Mutations of a minibinder against a bacterial RNA 2',3'-cyclic phosphodiesterase

The target is a bacterial RNA 2',3'-cyclic phosphodiesterase, an enzyme that opens cyclic phosphates at RNA ends.

Target sequence: MGKREIVRSFICIDLPSDIKRSIYGFVSEAKKLDSSVKWVEEQNLHLTLKFLGEEPVTKVDKIRNLLSKMIPNLKLSSFRLTLKGFGVFPDWNRPRVIWLGIEGEGVGQLKILRDFIEAEARKLDFVKDSKSFSPHITLGRAKSGKISSMLRAYLEERNDMFLGEFMVGDVILMKSHLLPRGPVYTPIAIFPLKGGQE

Starting design, a helical binder of 88 residues: MDEEDREFLEAVLRRFRRAVEEKGYVDYNSLANALNNVRVYYRRRWRASGFRDERAADLFRRAEALQDQDDLDPAAVEAFIDEVLALL

Co-folded model of the target and the binder:
Amino acid sequence: MGKREIVRSFICIDLPSDIKRSIYGFVSEAKKLDSSVKWVEEQNLHLTLKFLGEEPVTKVDKIRNLLSKMIPNLKLSSFRLTLKGFGVFPDWNRPRVIWLGIEGEGVGQLKILRDFIEAEARKLDFVKDSKSFSPHITLGRAKSGKISSMLRAYLEERNDMFLGEFMVGDVILMKSHLLPRGPVYTPIAIFPLKGGQE
Amino acid sequence: MDEEDREFLEAVLRRFRRAVEEKGYVDYNSLANALNNVRVYYRRRWRASGFRDERAADLFRRAEALQDQDDLDPAAVEAFIDEVLALL
């Protein structure tokens, strides 16, 4: 009778440990400039492809099973992403999300993957994404919609800073437990990219 | 009509309302998730009635219209969610 268990989940790309460490080196310096920002913990850094929301576990099982069949059929090889630049959403007058940008030749493949996942999730009545896809890694959140002028200057001076690059080889369906100290993420499933290996 | 479906929807919507009150602003993902669950619930209710439940049809269509905007209107969606909660 666990059919009504509620699972909060999202689909993402995880980052290599060395990349997370490099990002956290930046965050450690940024923390000194503004104590009001809630920064993402090193282990929680990721690139979100699709928010699934709070849904019954049976619905999450449906998208898990679907993706396990369909992602191999994309014939999408591993691809490279470049981490470059810092910014905020929605804008500098109301900075609520501080992010690290995604660039490079692999952004096209990333968009193909995200659009495919969105379409399959829509067939199963999962929540719609916004219409634009702005690939990014969330670094921190400013609840007040304000950040210090020192932090703003720090980020603006680095709006084109290269932070690293990595190969995307897997897509992950991730469970999120919201705890008072912050979220805890646990993989539900991992879907390898396998295009061209045969 | 399934009591488990109603209880699930009520739980999602009340968690949404509590999060908004604690944060002081509306997160897009939370807003979109709440609205989508209203849409799915009333579509199921409408279909289960043999398409005869006119209130369910109205609530489904209103949820769909709000969801189909280019950007969600937080005030309109919050008001709609409050209306739905009063009906549950």

The site spans strand residues of the target, including Ile6, Phe51 and Gly53 to Pro56, and loop residues, including Arg4, Asp125, Val127, Lys128 and Lys131. The binder meets it mainly through helices 1 and 2. All structures and effects on binding described here are a prediction model's estimates, and none has been measured. Each variant is compared with the working design, the best one up to that point.

1. Pro74Ser leaves predicted affinity essentially unchanged. Neither proline nor serine at this position in binder helix 4 makes a lasting contact with the target, so the interface presumably has little to gain or lose. The starting sequence remains the working design.

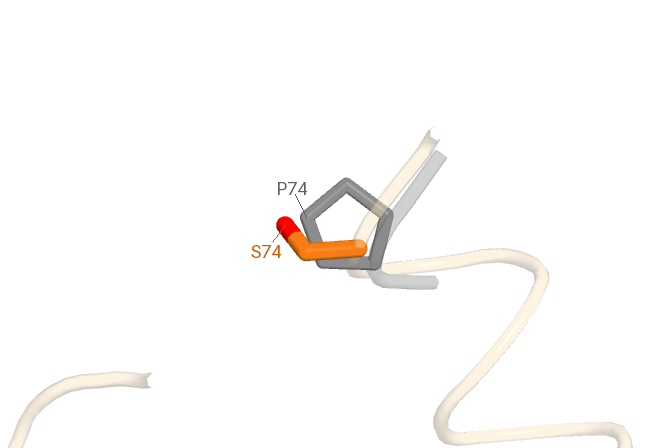
Pro74Ser has no target residue near enough to draw; in the close-ups the old side chain is gray, the new one orange and target residues blue. In every panel, a dashed line is a polar contact in that particular model; the text counts only contacts that most of the models share.

2. Ala11Ile is expected to enhance affinity. Alanine in helix 1 has no stable contact with the target, whereas the longer, branched isoleucine rests against target Ile6. Burying two hydrocarbon side chains together is the likely benefit. Binder Glu4 also gains a backbone hydrogen bond with target Arg4, and binder Arg44 no longer lies close to that like charge. Ile11 enters the working design.

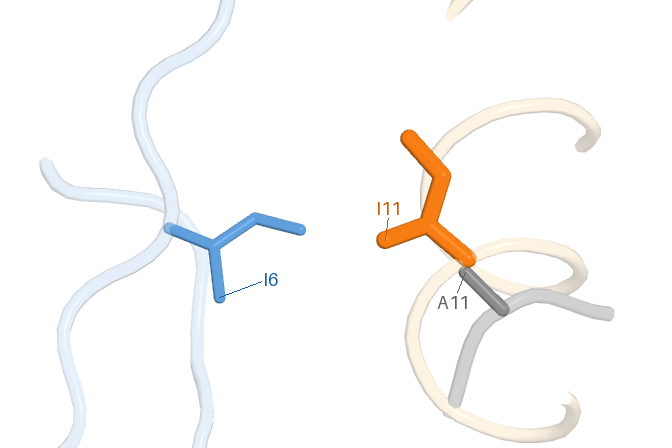
Ala11Ile, shown with target Ile6.

3. Ser30Asp is predicted to stabilize the complex. Serine in helix 2 only grazes target Arg8, while aspartate forms a salt bridge with it. Supplying a negative partner for this arginine plausibly explains the gain, perhaps helped by a new hydrogen bond from binder Asn37 to target Glu55. Asp30 is carried forward.

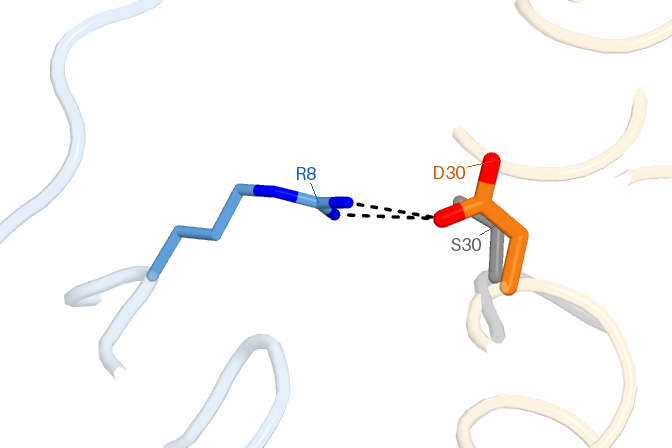
Ser30Asp, shown with target Arg8.

4. Arg15Lys/Asp68Arg scores about level with the working design. In helix 1, lysine preserves the salt bridge to target Glu54 and lies against that residue, where arginine lay against target Ile6. In helix 3, the charge reversal at position 68 reduces a salt bridge with target Lys128 to a glancing contact. Binder Asp70 also loses its bridge to target Lys131, while binder Val12 gains contact with target Glu54. The two lost bridges may matter little, although opposing effects could cancel. Neither mutation is kept.

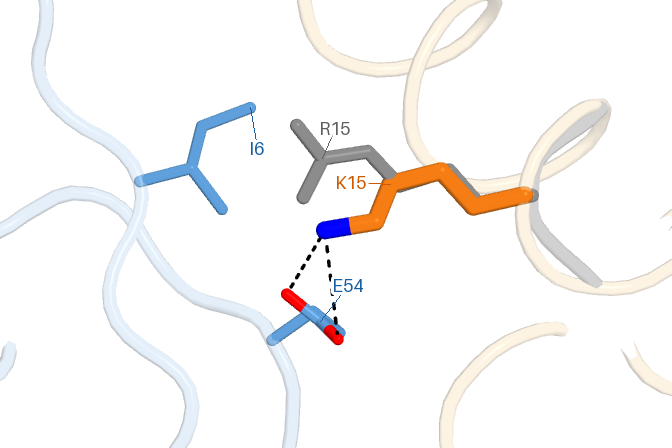
Arg15Lys, shown with target Ile6 and Glu54.

5. Met1Gly makes no appreciable difference to predicted binding. The methionine at the binder's N terminus has no persistent target contact, and glycine merely brushes target Arg4. The salt bridge from binder Glu4 to that arginine disappears without evident cost, which suggests that it contributes little. Met1 stays.

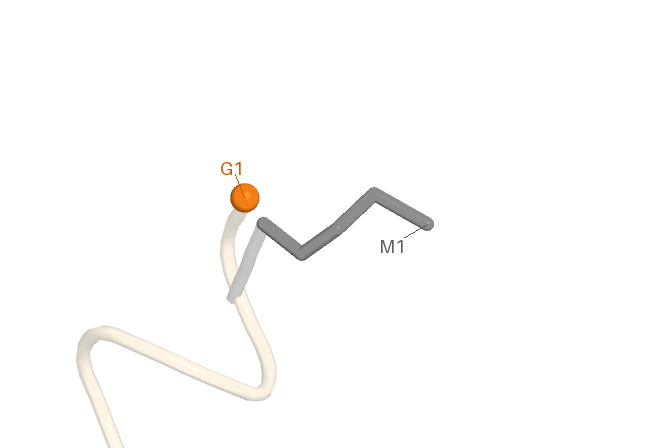
Met1Gly, with no target residue close enough to be drawn.

6. Glu4Trp/Asp68Glu is superior by the score. At the start of helix 1, glutamate's salt bridge and backbone hydrogen bond with target Arg4 give way to tryptophan lying against both Arg4 and Ile6. A broad indole ring suits such a surface, since it can cover both an arginine and an aliphatic side chain. Glu68 makes only marginal contact with target Lys128, where aspartate formed a bridge. Elsewhere, binder Phe8 adds contact with target Glu54, binder Asn37 shifts its hydrogen bond from target Glu55 to the Glu54 backbone, and binder Asp5 loses its bridge to target Arg4. The contacts point toward tryptophan as the source of the gain, but this variant cannot separate the two mutations. Both join the working design.

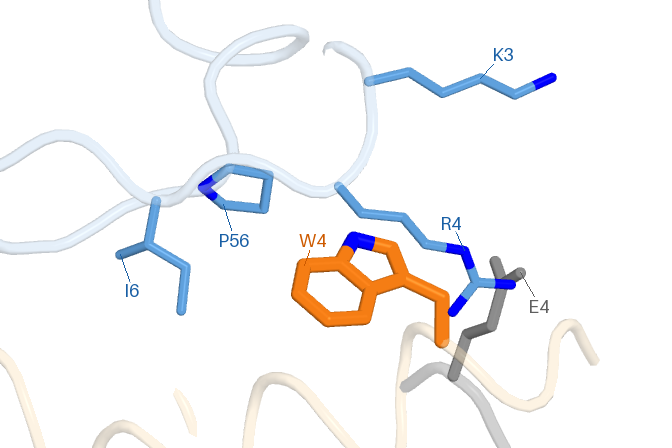
Glu4Trp, shown with target Lys3, Arg4, Ile6 and Pro56.

7. Asn29Met is predicted to bind about as well as the working design. Asparagine in helix 2 already sits against target Phe51, and methionine keeps that contact while also reaching target Val127. Both partners are nonpolar and should suit methionine, so the contacts do not explain the lack of gain. Asn29 is retained.

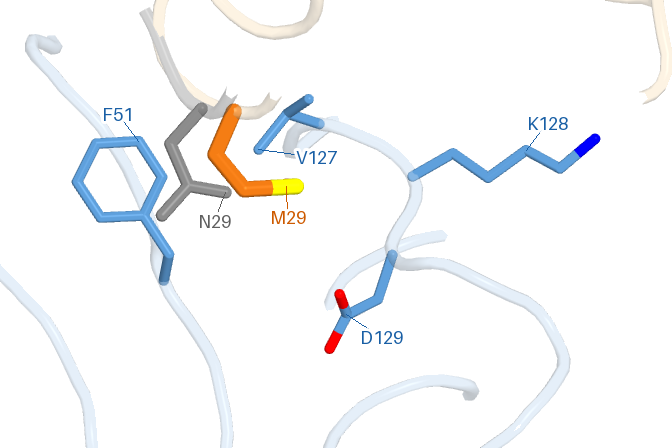
Asn29Met, shown with target Phe51, Val127, Lys128 and Asp129.

8. Trp4Ile is expected to reduce affinity. The smaller side chain leaves target Arg4 and Ile6 and touches target Pro56 instead. Contact between binder Phe8 and target Glu54 is also lost, as is the bridge from binder Asp70 to target Lys131. Hydrophobic character alone appears insufficient at position 4, and the size and flat shape of tryptophan probably matter. The working design keeps Trp4.

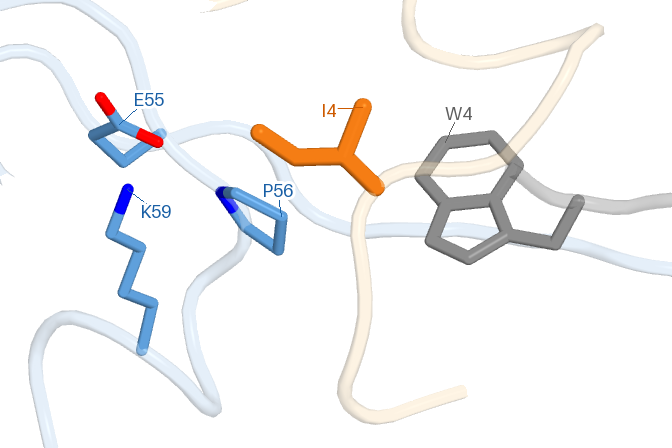
Trp4Ile, with the old binder laid onto the new pose, shown with target Glu55, Pro56 and Lys59.

9. Arg43Lys has a neutral effect on the score. Both side chains reach from helix 2 to form a salt bridge with target Asp125, so a positive charge in either form seems adequate. Binder Tyr25 loses contact with target Lys143 at no apparent cost. The mutation is not adopted.

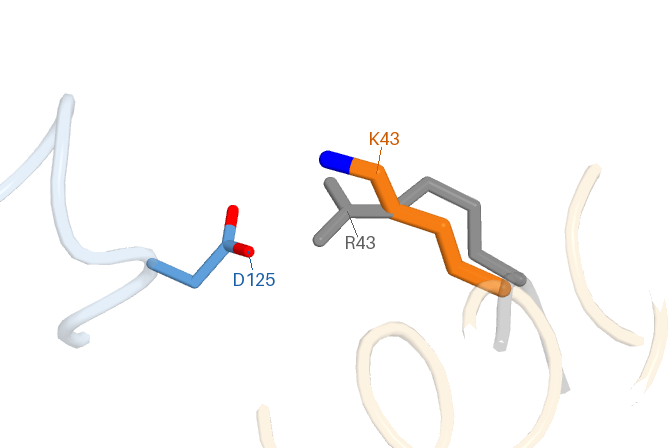
Arg43Lys, shown with target Asp125.

10. Ala32Leu/Arg39Pro is predicted to destabilize the complex severely. The variant cannot be placed reliably on the target, so its contacts are unknown. In the working design, Ala32 lightly touches target Val127, and Arg39 bridges to target Asp125 despite lying near the positive target Arg122. Proline removes that charge and, lacking a backbone amide hydrogen, may distort helix 2; leucine may crowd the neighboring target loop. Either or both could be responsible, and the pair is discarded.

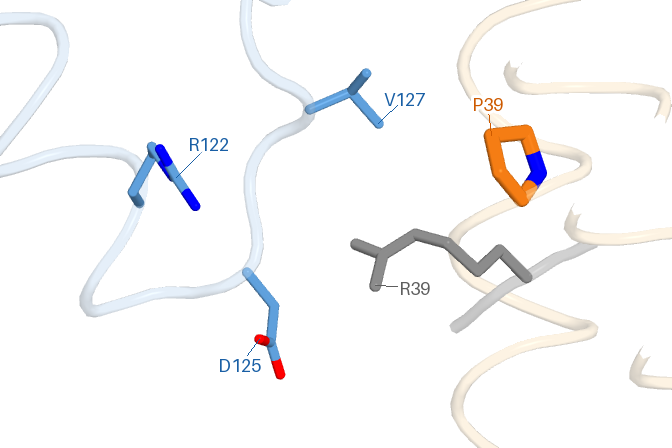
Arg39Pro, shown with target Arg122, Asp125 and Val127.

11. Phe8Arg/Asn36Phe scores far below the working design, and again no dependable binding arrangement emerges. Phe8 in helix 1 ordinarily covers target Ile6, Glu54, Glu55 and Pro56. Asn36 in helix 2 hydrogen bonds to the backbone of target Asp125 and lies against Val127. The mutations put a charge in place of a well-packed ring, and a bulky ring in place of a hydrogen-bonding amide. Both are plausible causes, but their shares cannot be resolved. Neither is carried forward.

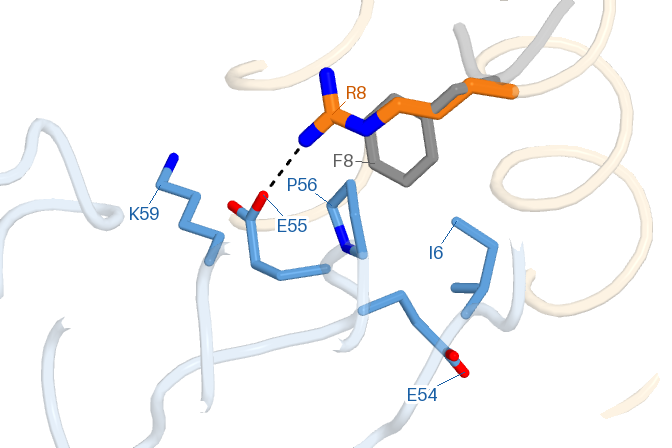
Phe8Arg, shown with target Ile6, Glu54, Glu55, Pro56 and Lys59.

12. With Glu68Gln, predicted affinity holds steady. Glutamate in helix 3 scarcely reaches target Lys128, and glutamine has no lasting target contact. The negative charge here thus seems dispensable, in keeping with the idea that tryptophan supplied the gain in variant 6. Glu68 remains in place.

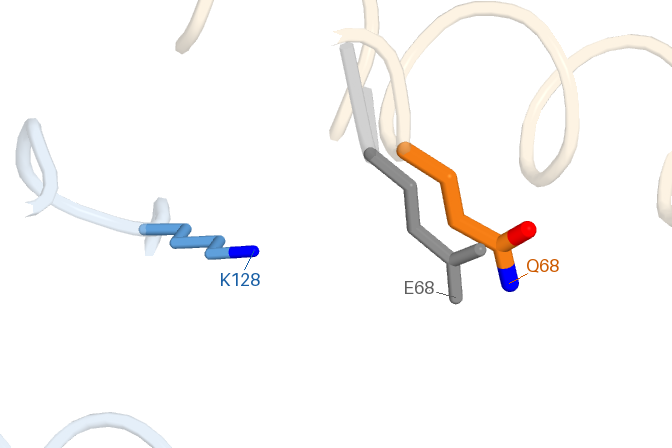
Glu68Gln, shown with target Lys128.

13. Asn37Gln is predicted to bind worse. Glutamine in helix 2 retains the hydrogen bond to the backbone of target Glu54 and adds one to Glu55, while binder Gln67 gains contact with target Lys128. However, binder Asn33, one turn away, loses its own hydrogen bond to target Glu55. The longer amide may disturb a closely fitted polar network, although the contacts alone do not clearly account for the decline. Asn37 is kept.

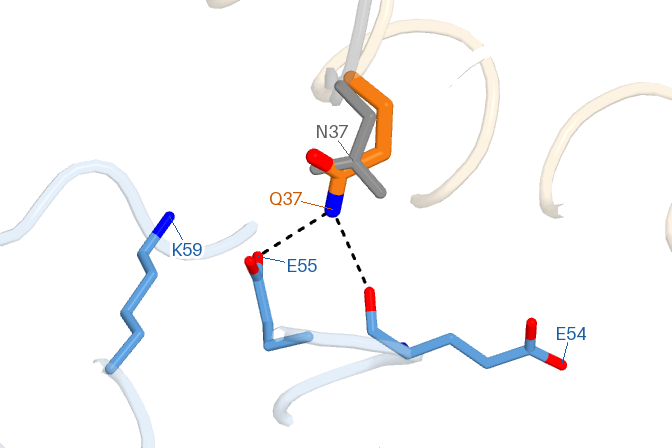
Asn37Gln, shown with target Glu54, Glu55 and Lys59.

14. Tyr25Gln/Ala32Val is inferior by the score. Tyrosine, in the binder loop before helix 2, rests on target Lys143, whereas glutamine only skims target Arg96. Valine at position 32 makes fuller contact with target Val127 than alanine does. The hydrogen bond from binder Asn33 to target Glu55 and the bridge from binder Asp70 to target Lys131 both disappear. Because the tyrosine contact is lost harmlessly in variant 9, the added bulk at position 32 is a candidate cause, but neither mutation is tested alone. Both are dropped.

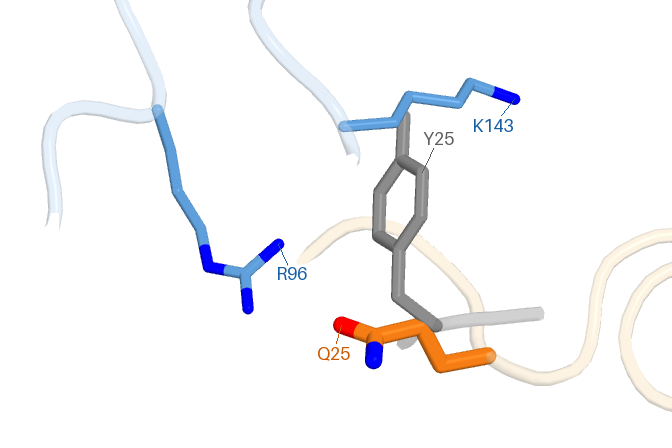
Tyr25Gln, shown with target Arg96 and Lys143.

15. Phe8Glu is expected to reduce affinity. Glutamate still touches target Ile6 and Pro56 but loses the ring's contacts with Glu54 and Glu55. A carboxylate is probably a poor match for a patch that is partly nonpolar and partly acidic. Binder Arg15 gains packing and a backbone hydrogen bond at target Ile6, but binder Trp4 leaves that residue, binder Lys23 approaches the like-charged target Arg8, and the bridge from binder Asp70 to target Lys131 is lost. Phe8 stays.

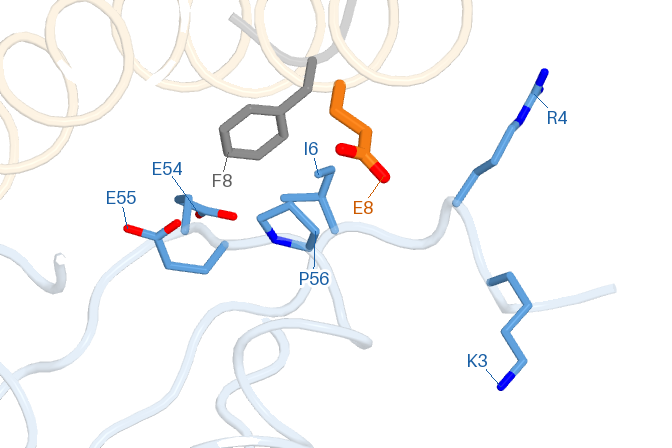
Phe8Glu, shown with target Lys3, Arg4, Ile6, Glu54, Glu55 and Pro56.

The best design overall is variant 6, which carries Glu4Trp/Ala11Ile/Ser30Asp/Asp68Glu. It scores far above the starting design, and its interface is modelled with confidence.

Final design: MDEWDREFLEIVLRRFRRAVEEKGYVDYNDLANALNNVRVYYRRRWRASGFRDERAADLFRRAEALQEQDDLDPAAVEAFIDEVLALL

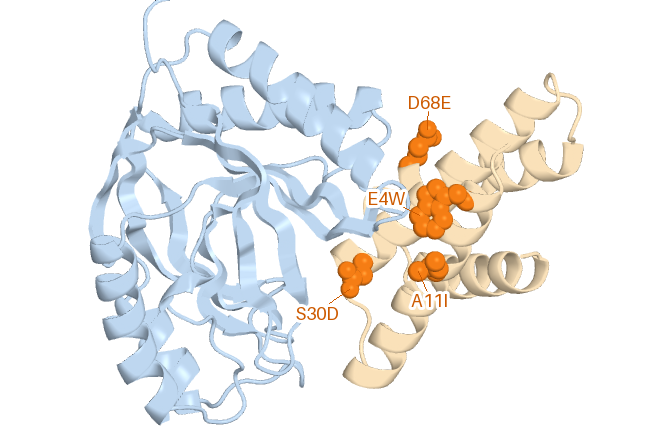
The final complex, with the target in pale blue, the binder in pale orange and side chains that differ from the start as orange spheres.

For this target, the predictions favor a nonpolar face on binder helix 1 gathered around target Ile6: a large aromatic ring at position 4, phenylalanine at 8 and a branched aliphatic residue at 11, alongside Val12. Around this patch, the modelled interface pairs an acid at binder position 30 with target Arg8, a base at 15 with target Glu54, and bases at 39 and 43 with target Asp125. Lysine appears to serve as well as arginine at 43. Short amides at binder positions 33, 36 and 37 hydrogen bond to the target backbone at Glu54 and Asp125. The substitutions tried at binder positions 1, 29, 68 and 74 make little predicted difference.

The predictions disfavor shrinking binder Trp4 to isoleucine, replacing Phe8 with an acid and lengthening Asn37. On the weaker evidence of paired mutations, they also argue against arginine at 8, glutamine at 25, larger side chains at 32, an aromatic ring at 36 and proline at 39.